Mutating a minibinder against YceD

The target is the large ribosomal RNA subunit accumulation protein YceD from a Bacteroidales bacterium.

Target sequence: MSTMIIPVKNTVKGSQSFDFKVDKGFLEEFGNDFVLDVDCDVHVDEEKKGSWIEVLCKIKGTVVVECDRCLDPLPIEVDQEQLLVVRFDSDPETVEEEDDNVLILPEDQTELDLGQTVYDFICLSIPIVKVHPEGQCNPEMMARLKELEPEETPERNVPFSGLKDLLNKTNKKH

Starting binder: GNYYRKFRLRIFKKELAKYKPYLTEKEFEEVIRLIKEKLKKGGKSADVYSFYQDILKPYKDRMKQ

Here is the predicted structure of the unmutated complex.
Amino acid sequence: MSTMIIPVKNTVKGSQSFDFKVDKGFLEEFGNDFVLDVDCDVHVDEEKKGSWIEVLCKIKGTVVVECDRCLDPLPIEVDQEQLLVVRFDSDPETVEEEDDNVLILPEDQTELDLGQTVYDFICLSIPIVKVHPEGQCNPEMMARLKELEPEETPERNVPFSGLKDLLNKTNKKH
Amino acid sequence: GNYYRKFRLRIFKKELAKYKPYLTEKEFEEVIRLIKEKLKKGGKSADVYSFYQDILKPYKDRMKQ
């Protein structure tokens, strides 16, 4: 259970704001093992709109992952704003909701734990392709990785003589 | 509960739509199916994101700019 808990039934004034920190310990509690470091601030504006609540999450900071190309740390900027619409139902499991920003909670729930949601937003901010901009990879790491590259296989558009070599190898196996 | 799994699936679908241009219709449907099944099985949240990264890994070359 995280520390990113906001009240959803005790707010009678209409709006509140909350501030949370996301550090590596937060991600480790969710079991994350591929993010090298994280430093994000989460600002939450909660506004009660009669029977539903609007929760606006602003997440700003940095997440550090391994560069796909040079393997050195790659800082990624996190700067996102996510609006959640919180509605209540006596049986949330039966509600069909098509909007991707609507969360349906049991009517007796008095608190909302934003931990999983914030974790999801941060992790989904990480692109699938993670590389430094062109020319910004660590040249020492690039050189070391070149030393570890396996030898190239023969080219697929092999000249006629190269084809004979492949056939000879097959014959020798017998 | 189950209502959190439905909410999480919708968040994944919204983000996955960004990668739809790099996948065929069958590939995209398979990725969605795999995420849906992973979320249904439960387990640690990090397992889902490691899995998410792994299932998109074969398409990374298509995403180069």
């Amino acid at each position: 259970m995280s520390t990113m808990i906001i009240p959803v039934k005790n707010t009678v004034k209409g709006s509140q704001s909350f501030d949370f920190k996301v550090d590596k310990g937060f991600l480790e509690e969710f079991g994350n093992d591929f993010v090298l470091d994280v430093d994000c601030d989460v600002h939450v504006d909660e506004e009660k709109k009669g029977s539903w609540i609007e929760v606006l999450c602003k997440i700003k900071g940095t997440v550090v992952v391994e560069c796909d190309r040079c393997l050195d740390p790659l800082p990624i900027e996190v700067d996102q704003e996510q609006l959640l619409v919180v509605r209540f139902d006596s049986d949330p499991e039966t509600v069909e909701e098509e909007d991707d920003n609507v969360l349906i909670l049991p009517e007796d729930q008095t608190e909302l734990d934003l931990g999983q949601t914030v974790y999801d937003f941060i992790c989904l901010s990480i692109p699938i392709v993670k590389v430094h901009p062109e020319g910004q990879c660590n040249p020492e790491m690039m050189a070391r990785l070149k030393e570890l590259e396996p030898e190239e296989t023969p080219e697929r558009n092999v000249p006629f003589s190269g084809l004979k070599d492949l056939l000879n190898k097959t014959n020798k196996k017998h | 509960g189950n209502y959190y799994r439905k909410f999480r699936l919708r968040i994944f679908k919204k983000e996955l739509a960004k990668y739809k241009p790099y996948l065929t219709e069958k590939e995209f449907e398979e990725v969605i199916r795999l995420i849906k099944e992973k979320l249904k099985k439960g387990g640690k949240s990090a397992d889902v994101y490691s899995f998410y990264q792994d299932i998109l890994k074969p398409y990374k070359d298509r995403m180069k700019q």

All structures and binding effects here are model predictions, so experiments could show something different.

The first mutant changes the binder from K to L at position 60. The lysine, in helix 3, forms a salt bridge with target D68 and rests against I128 and V129, close to the like-charged K130. Under this mutation, predicted binding is worse. Leucine keeps the hydrophobic contacts but cannot pair with D68, and nearby hydrogen bonds to target I128 and K130 also go. Losing a polar partner for D68 probably matters.

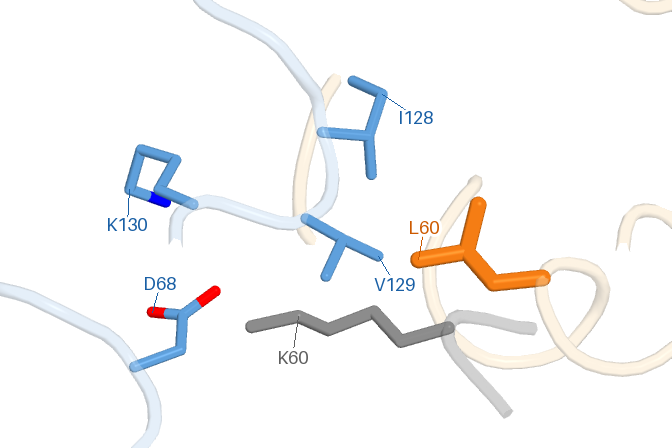
K to L at position 60 near target D68, I128, V129 and K130, with the old side chain gray, the new one orange and target residues blue. Only one of the repeated predictions is pictured each time, with dashes for its possible hydrogen bonds; some don't hold up in repeat predictions, and the text doesn't count them.

Next is Q to R at position 53, where the helix 3 glutamine hydrogen-bonds to target K130. With arginine, the binder is predicted to grip the target better. R53 lies against target I128 and hydrogen-bonds to the backbone of I126, P127 and I128. Its long reach and multiple donors likely suit this loop's carbonyls. This mutant becomes the current lead.

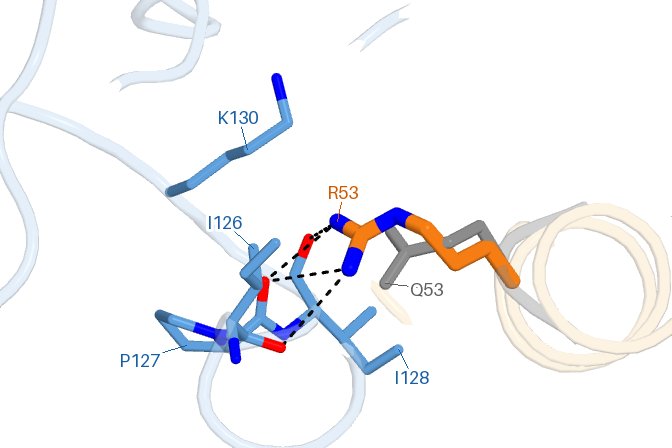
Q to R at position 53, with target I126, P127, I128 and K130.

Helix 1 then takes Y to M at position 3 and R to L at position 8. The tyrosine touches target L105 and P106, while the arginine touches Q116 and forms a salt bridge with D120. Once both are in, the binder is expected to bind about as before. M3 meets target P92 and I104, and L8 leans on D120. The salt bridge may be dispensable, though the pairing could hide offsetting effects. Neither mutation is kept.

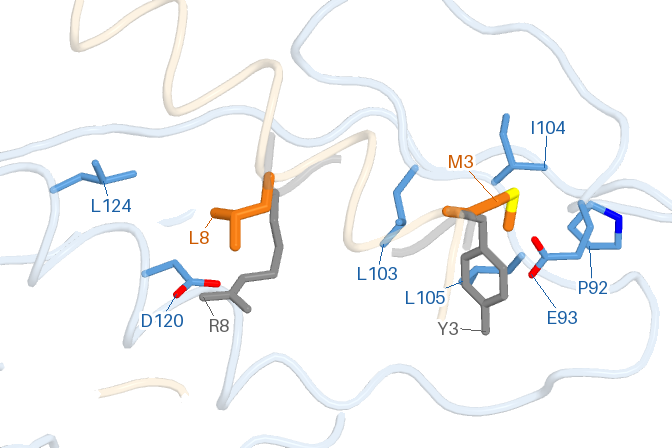
Y to M at position 3 and R to L at position 8, with target residues including P92, I104, L105 and D120.

Another pair is E to Y at position 15 and A to G at position 46. The helix 1 glutamate touches target L124. The loop alanine contacts target G31 and N32 and shares a backbone hydrogen bond with F30. The binder bearing both is predicted to engage the target more tightly than the current lead does. Y15 stays on L124 and adds a hydrogen bond to target Q82, while G46 has no lasting contact. A ring plausibly suits leucine better than a carboxylate does, but the credit cannot be divided. Both carry forward.

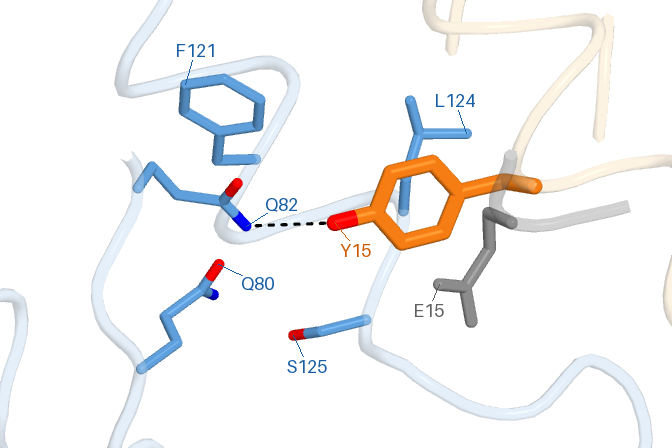
E to Y at position 15, with target Q80, Q82, F121, L124 and S125.

Now comes Y to F at position 3. In the current lead, this tyrosine lies against target P92, L105 and P106 and hydrogen-bonds to Q109. Under this mutation, computed binding is essentially unaffected. Phenylalanine gives up the hydrogen bond but covers the same patch, plus target E93 and I104, so the hydroxyl seems optional. The lead keeps Y3.

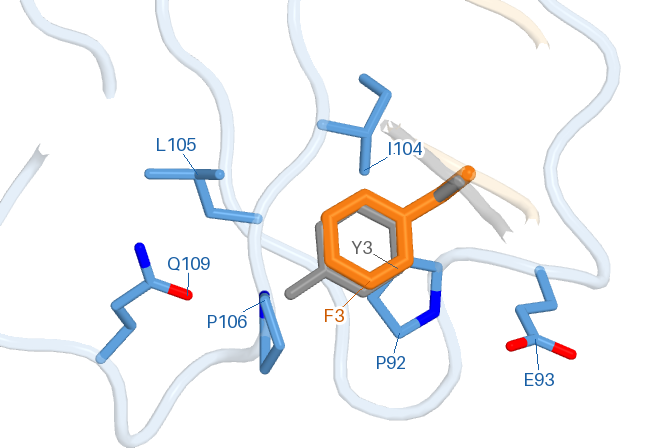
Y to F at position 3, with target P92, E93, I104, L105, P106 and Q109.

The next mutant combines I to P at position 11, Y to L at position 15 and Y to F at position 52. On the target, the isoleucine touches F121, the first tyrosine Q82 and L124, and the second L124 and I128. With these mutations, the modelled grip is far worse. P11 touches F121 and L124, L15 loses the Q82 hydrogen bond, and F52 retains only I128. Proline could disrupt helix 1, although no mutation is isolated here. All are dropped.

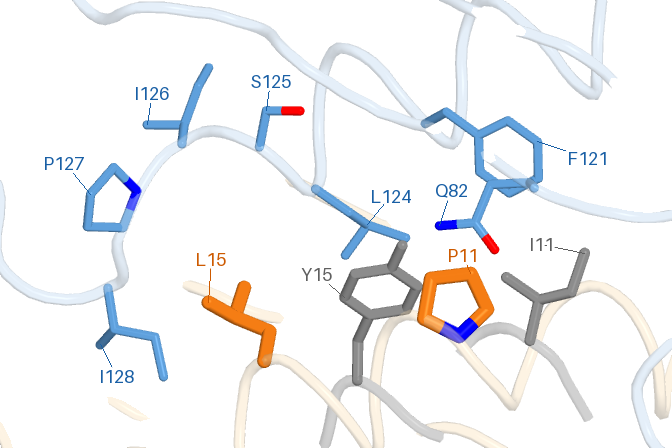
Y to L at position 15 and I to P at position 11, with target residues including Q82, F121 and L124.

Then there is R to Y at position 8, replacing the arginine that touches target Q116 and pairs with D120. Once tyrosine is in place, the binder is predicted to bind far more loosely, so R8 stays. Y8 still touches both residues and hydrogen-bonds to D120, which leaves the drop poorly explained by contacts. Since the earlier leucine mutant also lacks the charge, the bulky, rigid ring is a likelier cause.

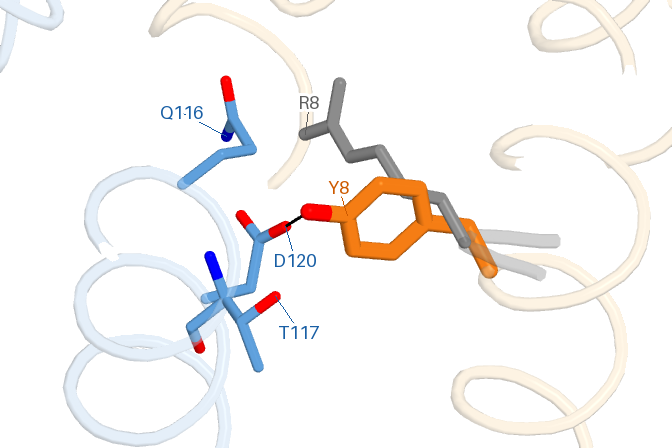
R to Y at position 8, with target Q116, T117 and D120.

A further mutant has K to W at position 18, R to K at position 53 and K to L at position 60. Binder K18, in helix 1, only grazes target L124. R53 contacts target F34 and the P127 and I128 backbone, and K60 engages D68, I128 and V129. The binder bearing these is expected to engage the target far less tightly than the current lead does. W18 reaches target F160, K53 has no stable partner, and L60 holds only I128. Lost polar anchors probably contribute, but the tryptophan may too. None is retained.

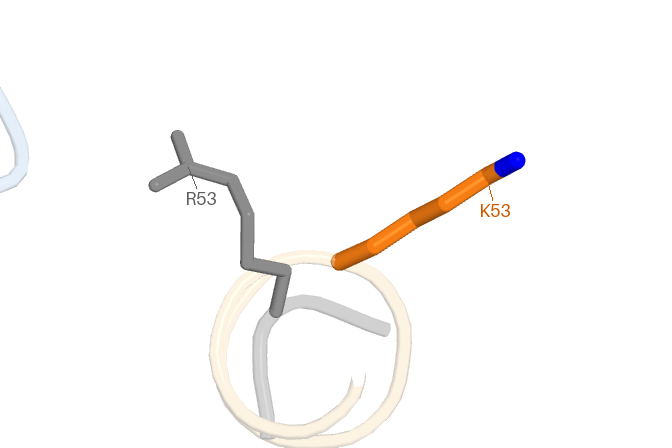
R to K at position 53, with the old binder laid onto the new pose and no target residue near enough to draw.

K to W at position 18 is also tried alone, replacing the lysine that brushes target L124. Under this mutation, predicted binding is far worse. W18 settles against target S125, while binder N2 loses packing with target E93 and binder Y3 leaves P92 and P106. A large ring here may nudge helix 1 out of its seat. It is discarded, and could account for much of the previous result.

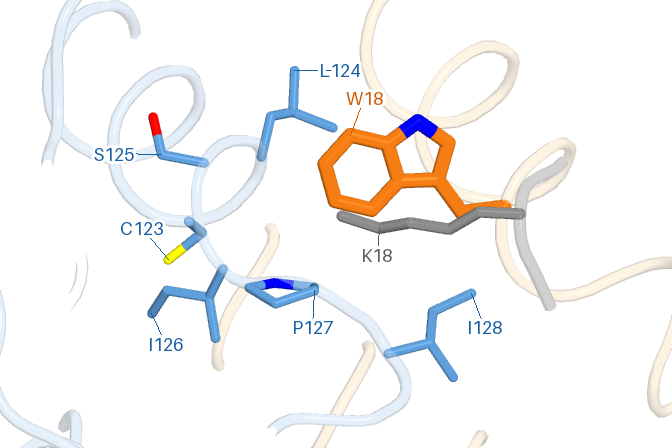
K to W at position 18, with the old binder laid onto the new pose beside target C123 through I128.

Next come K to R at position 14, Y to I at position 49 and D to P at position 61. The helix 1 lysine touches target D100. The helix 3 tyrosine contacts target Y119, C123 and L124, hydrogen-bonding to the C123 backbone, and the aspartate has no steady partner. With these mutations, the binder is predicted to grip better. R14 adds a salt bridge with D100 and a hydrogen bond to target Q82. I49 keeps the tyrosine's packing partners and adds target F34 and D120, while P61 stays out of contact. Charge pairing and snugger packing could both help, though neither is isolated. This is the new lead.

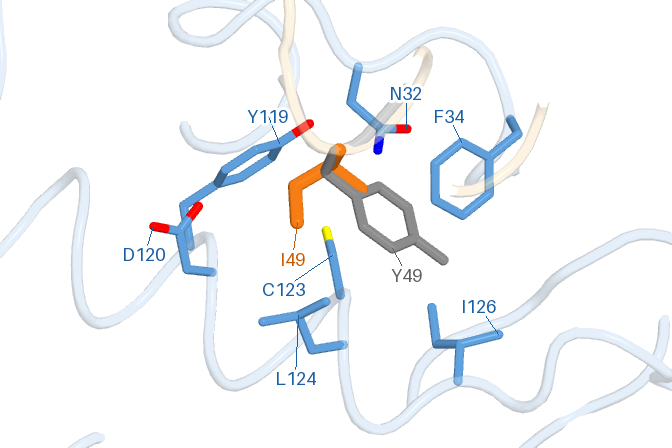
Y to I at position 49, with target residues including F34, Y119, D120, C123 and L124.

The following mutant is Y to M at position 4. This helix 1 tyrosine touches target L103 and Q116 and hydrogen-bonds to T117. Once methionine is substituted, the binder is expected to bind much as before. M4 retains only L103, suggesting that the hydrophobic contact is the useful part. The lead is unchanged.

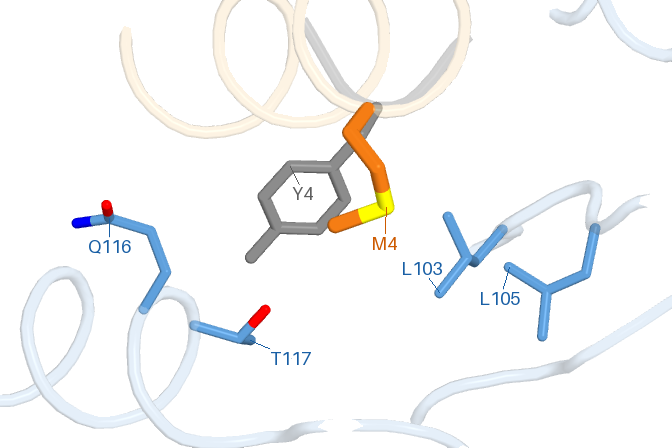
Y to M at position 4, with target L103, L105, Q116 and T117.

Y to M at position 4 then returns alongside S to N at position 50, where the helix 3 serine hydrogen-bonds to target D33. The binder bearing both is predicted to engage about as tightly as the current lead does. M4 again touches L103, and N50 contacts target N32 and D33 and hydrogen-bonds to the G31 and D33 backbone. Either small polar residue seems adequate, and neither mutation is adopted.

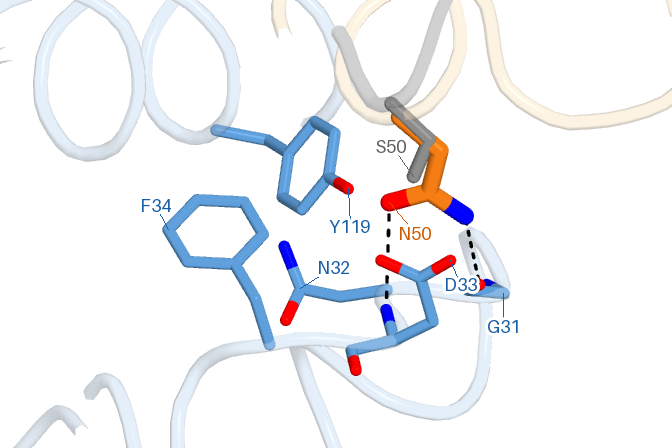
S to N at position 50, with target G31, N32, D33, F34 and Y119.

Helix 1 next receives R to E at position 10, F to N at position 12 and K to V at position 18. The arginine hydrogen-bonds to the backbone of target E97, D99 and V102 and touches E98 and D100. The phenylalanine rests on target L124, which the lysine skims. Under these mutations, predicted binding is far worse, and the binder cannot be placed reliably enough to read new contacts. Glutamate facing an acidic loop is a plausible cause, as is losing the ring, but they cannot be separated. The set is rejected.

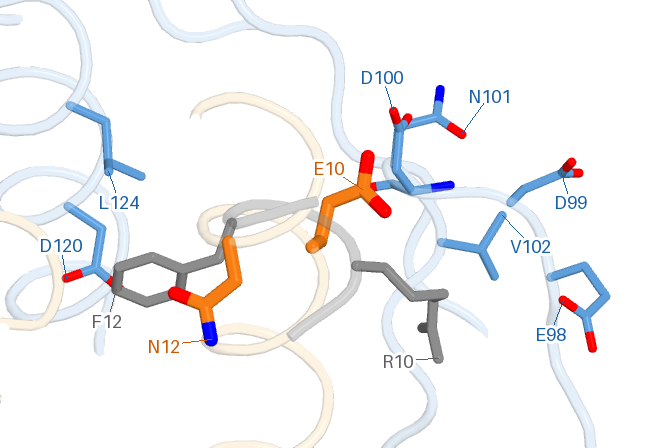
R to E at position 10 and F to N at position 12, laid onto the earlier design's pose near target E98, D99, D100, V102 and L124.

Another mutant is K to Y at position 60, replacing the lysine that pairs with target D68 and touches I128 and V129. With tyrosine, the modelled grip is about the same. Y60 hydrogen-bonds to D68 and lies against it and V129. Taken with the leucine result, this suggests D68 needs a polar partner, though not necessarily a charged one. K60 stays.

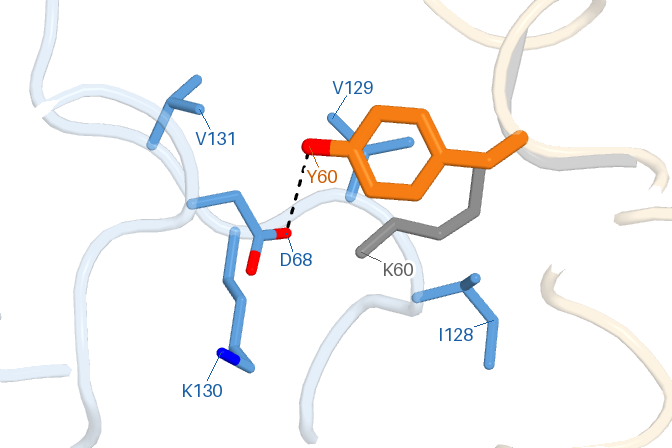
K to Y at position 60, with target D68 and I128 through V131.

Then come Y to F at position 15 and L to R at position 56. The tyrosine hydrogen-bonds to target Q82 and touches L124, and the helix 3 leucine rests on target I128. Once both are made, the binder is predicted to bind far more loosely, and its pose shifts. F15 contacts target F121, L124 and S125 but loses Q82. R56 reaches target F160 and the I126 backbone, while binder R53 loses its bonds to I126 and P127. The arginines may compete, or the missing hydroxyl may matter. Neither mutation is kept.

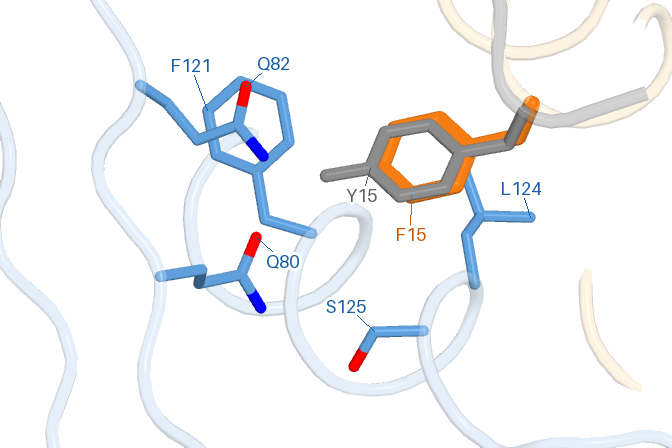
Y to F at position 15, with target Q80, Q82, F121, L124 and S125.

Next is R to Q at position 8, again replacing the arginine beside target Q116 and D120. The binder bearing glutamine is expected to engage about as tightly as the current lead does. Q8 hydrogen-bonds to D120, further evidence that the salt bridge is optional. The lead keeps R8.

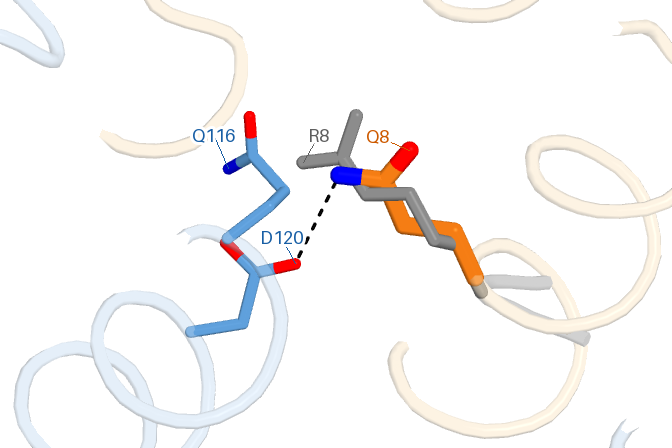
R to Q at position 8, with target Q116 and D120.

The best design overall carries K to R at position 14, E to Y at 15, A to G at 46, Y to I at 49, Q to R at 53 and D to P at 61. It is predicted to bind far better than the starting binder, with a confidently modelled interface.

Final binder: GNYYRKFRLRIFKRYLAKYKPYLTEKEFEEVIRLIKEKLKKGGKSGDVISFYRDILKPYKPRMKQ

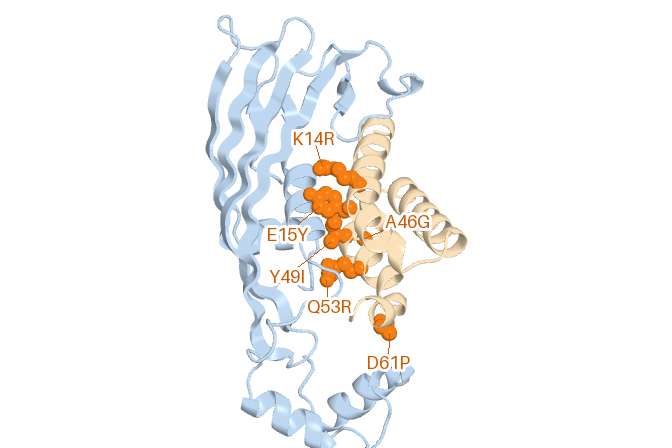
The whole final complex, with the target pale blue, the binder pale orange and side chains that differ from the start as orange spheres.

The predictions favor a binder that covers the target's hydrophobic surface and anchors to the loops around it. In helix 1, that means hydrophobic side chains at positions 3, 4 and 7 against target P92 and V102 to P106, and at 11 and 12 against F121 and L124. Arginines at 10 and 14 suit the acidic loop from target E97 to D100, and tyrosine at 15 reaches both Q82 and L124. In helix 3, the favored arrangement is isoleucine at 49 near target Y119 and C123, arginine at 53 for the I126 to I128 backbone, leucine at 56 on I128, and lysine or tyrosine at 60 for D68. Binder positions 3, 4 and 50 tolerate some variation, and position 8 accepts glutamine.

The clearest things to avoid are tyrosine at binder position 8, tryptophan at 18 and leucine at 60, each predicted to weaken binding on its own. Glutamate at 10, proline at 11, asparagine at 12, lysine at 53, arginine at 56 and removal of the hydroxyl at 15 also look risky, though that evidence comes only from combined mutations.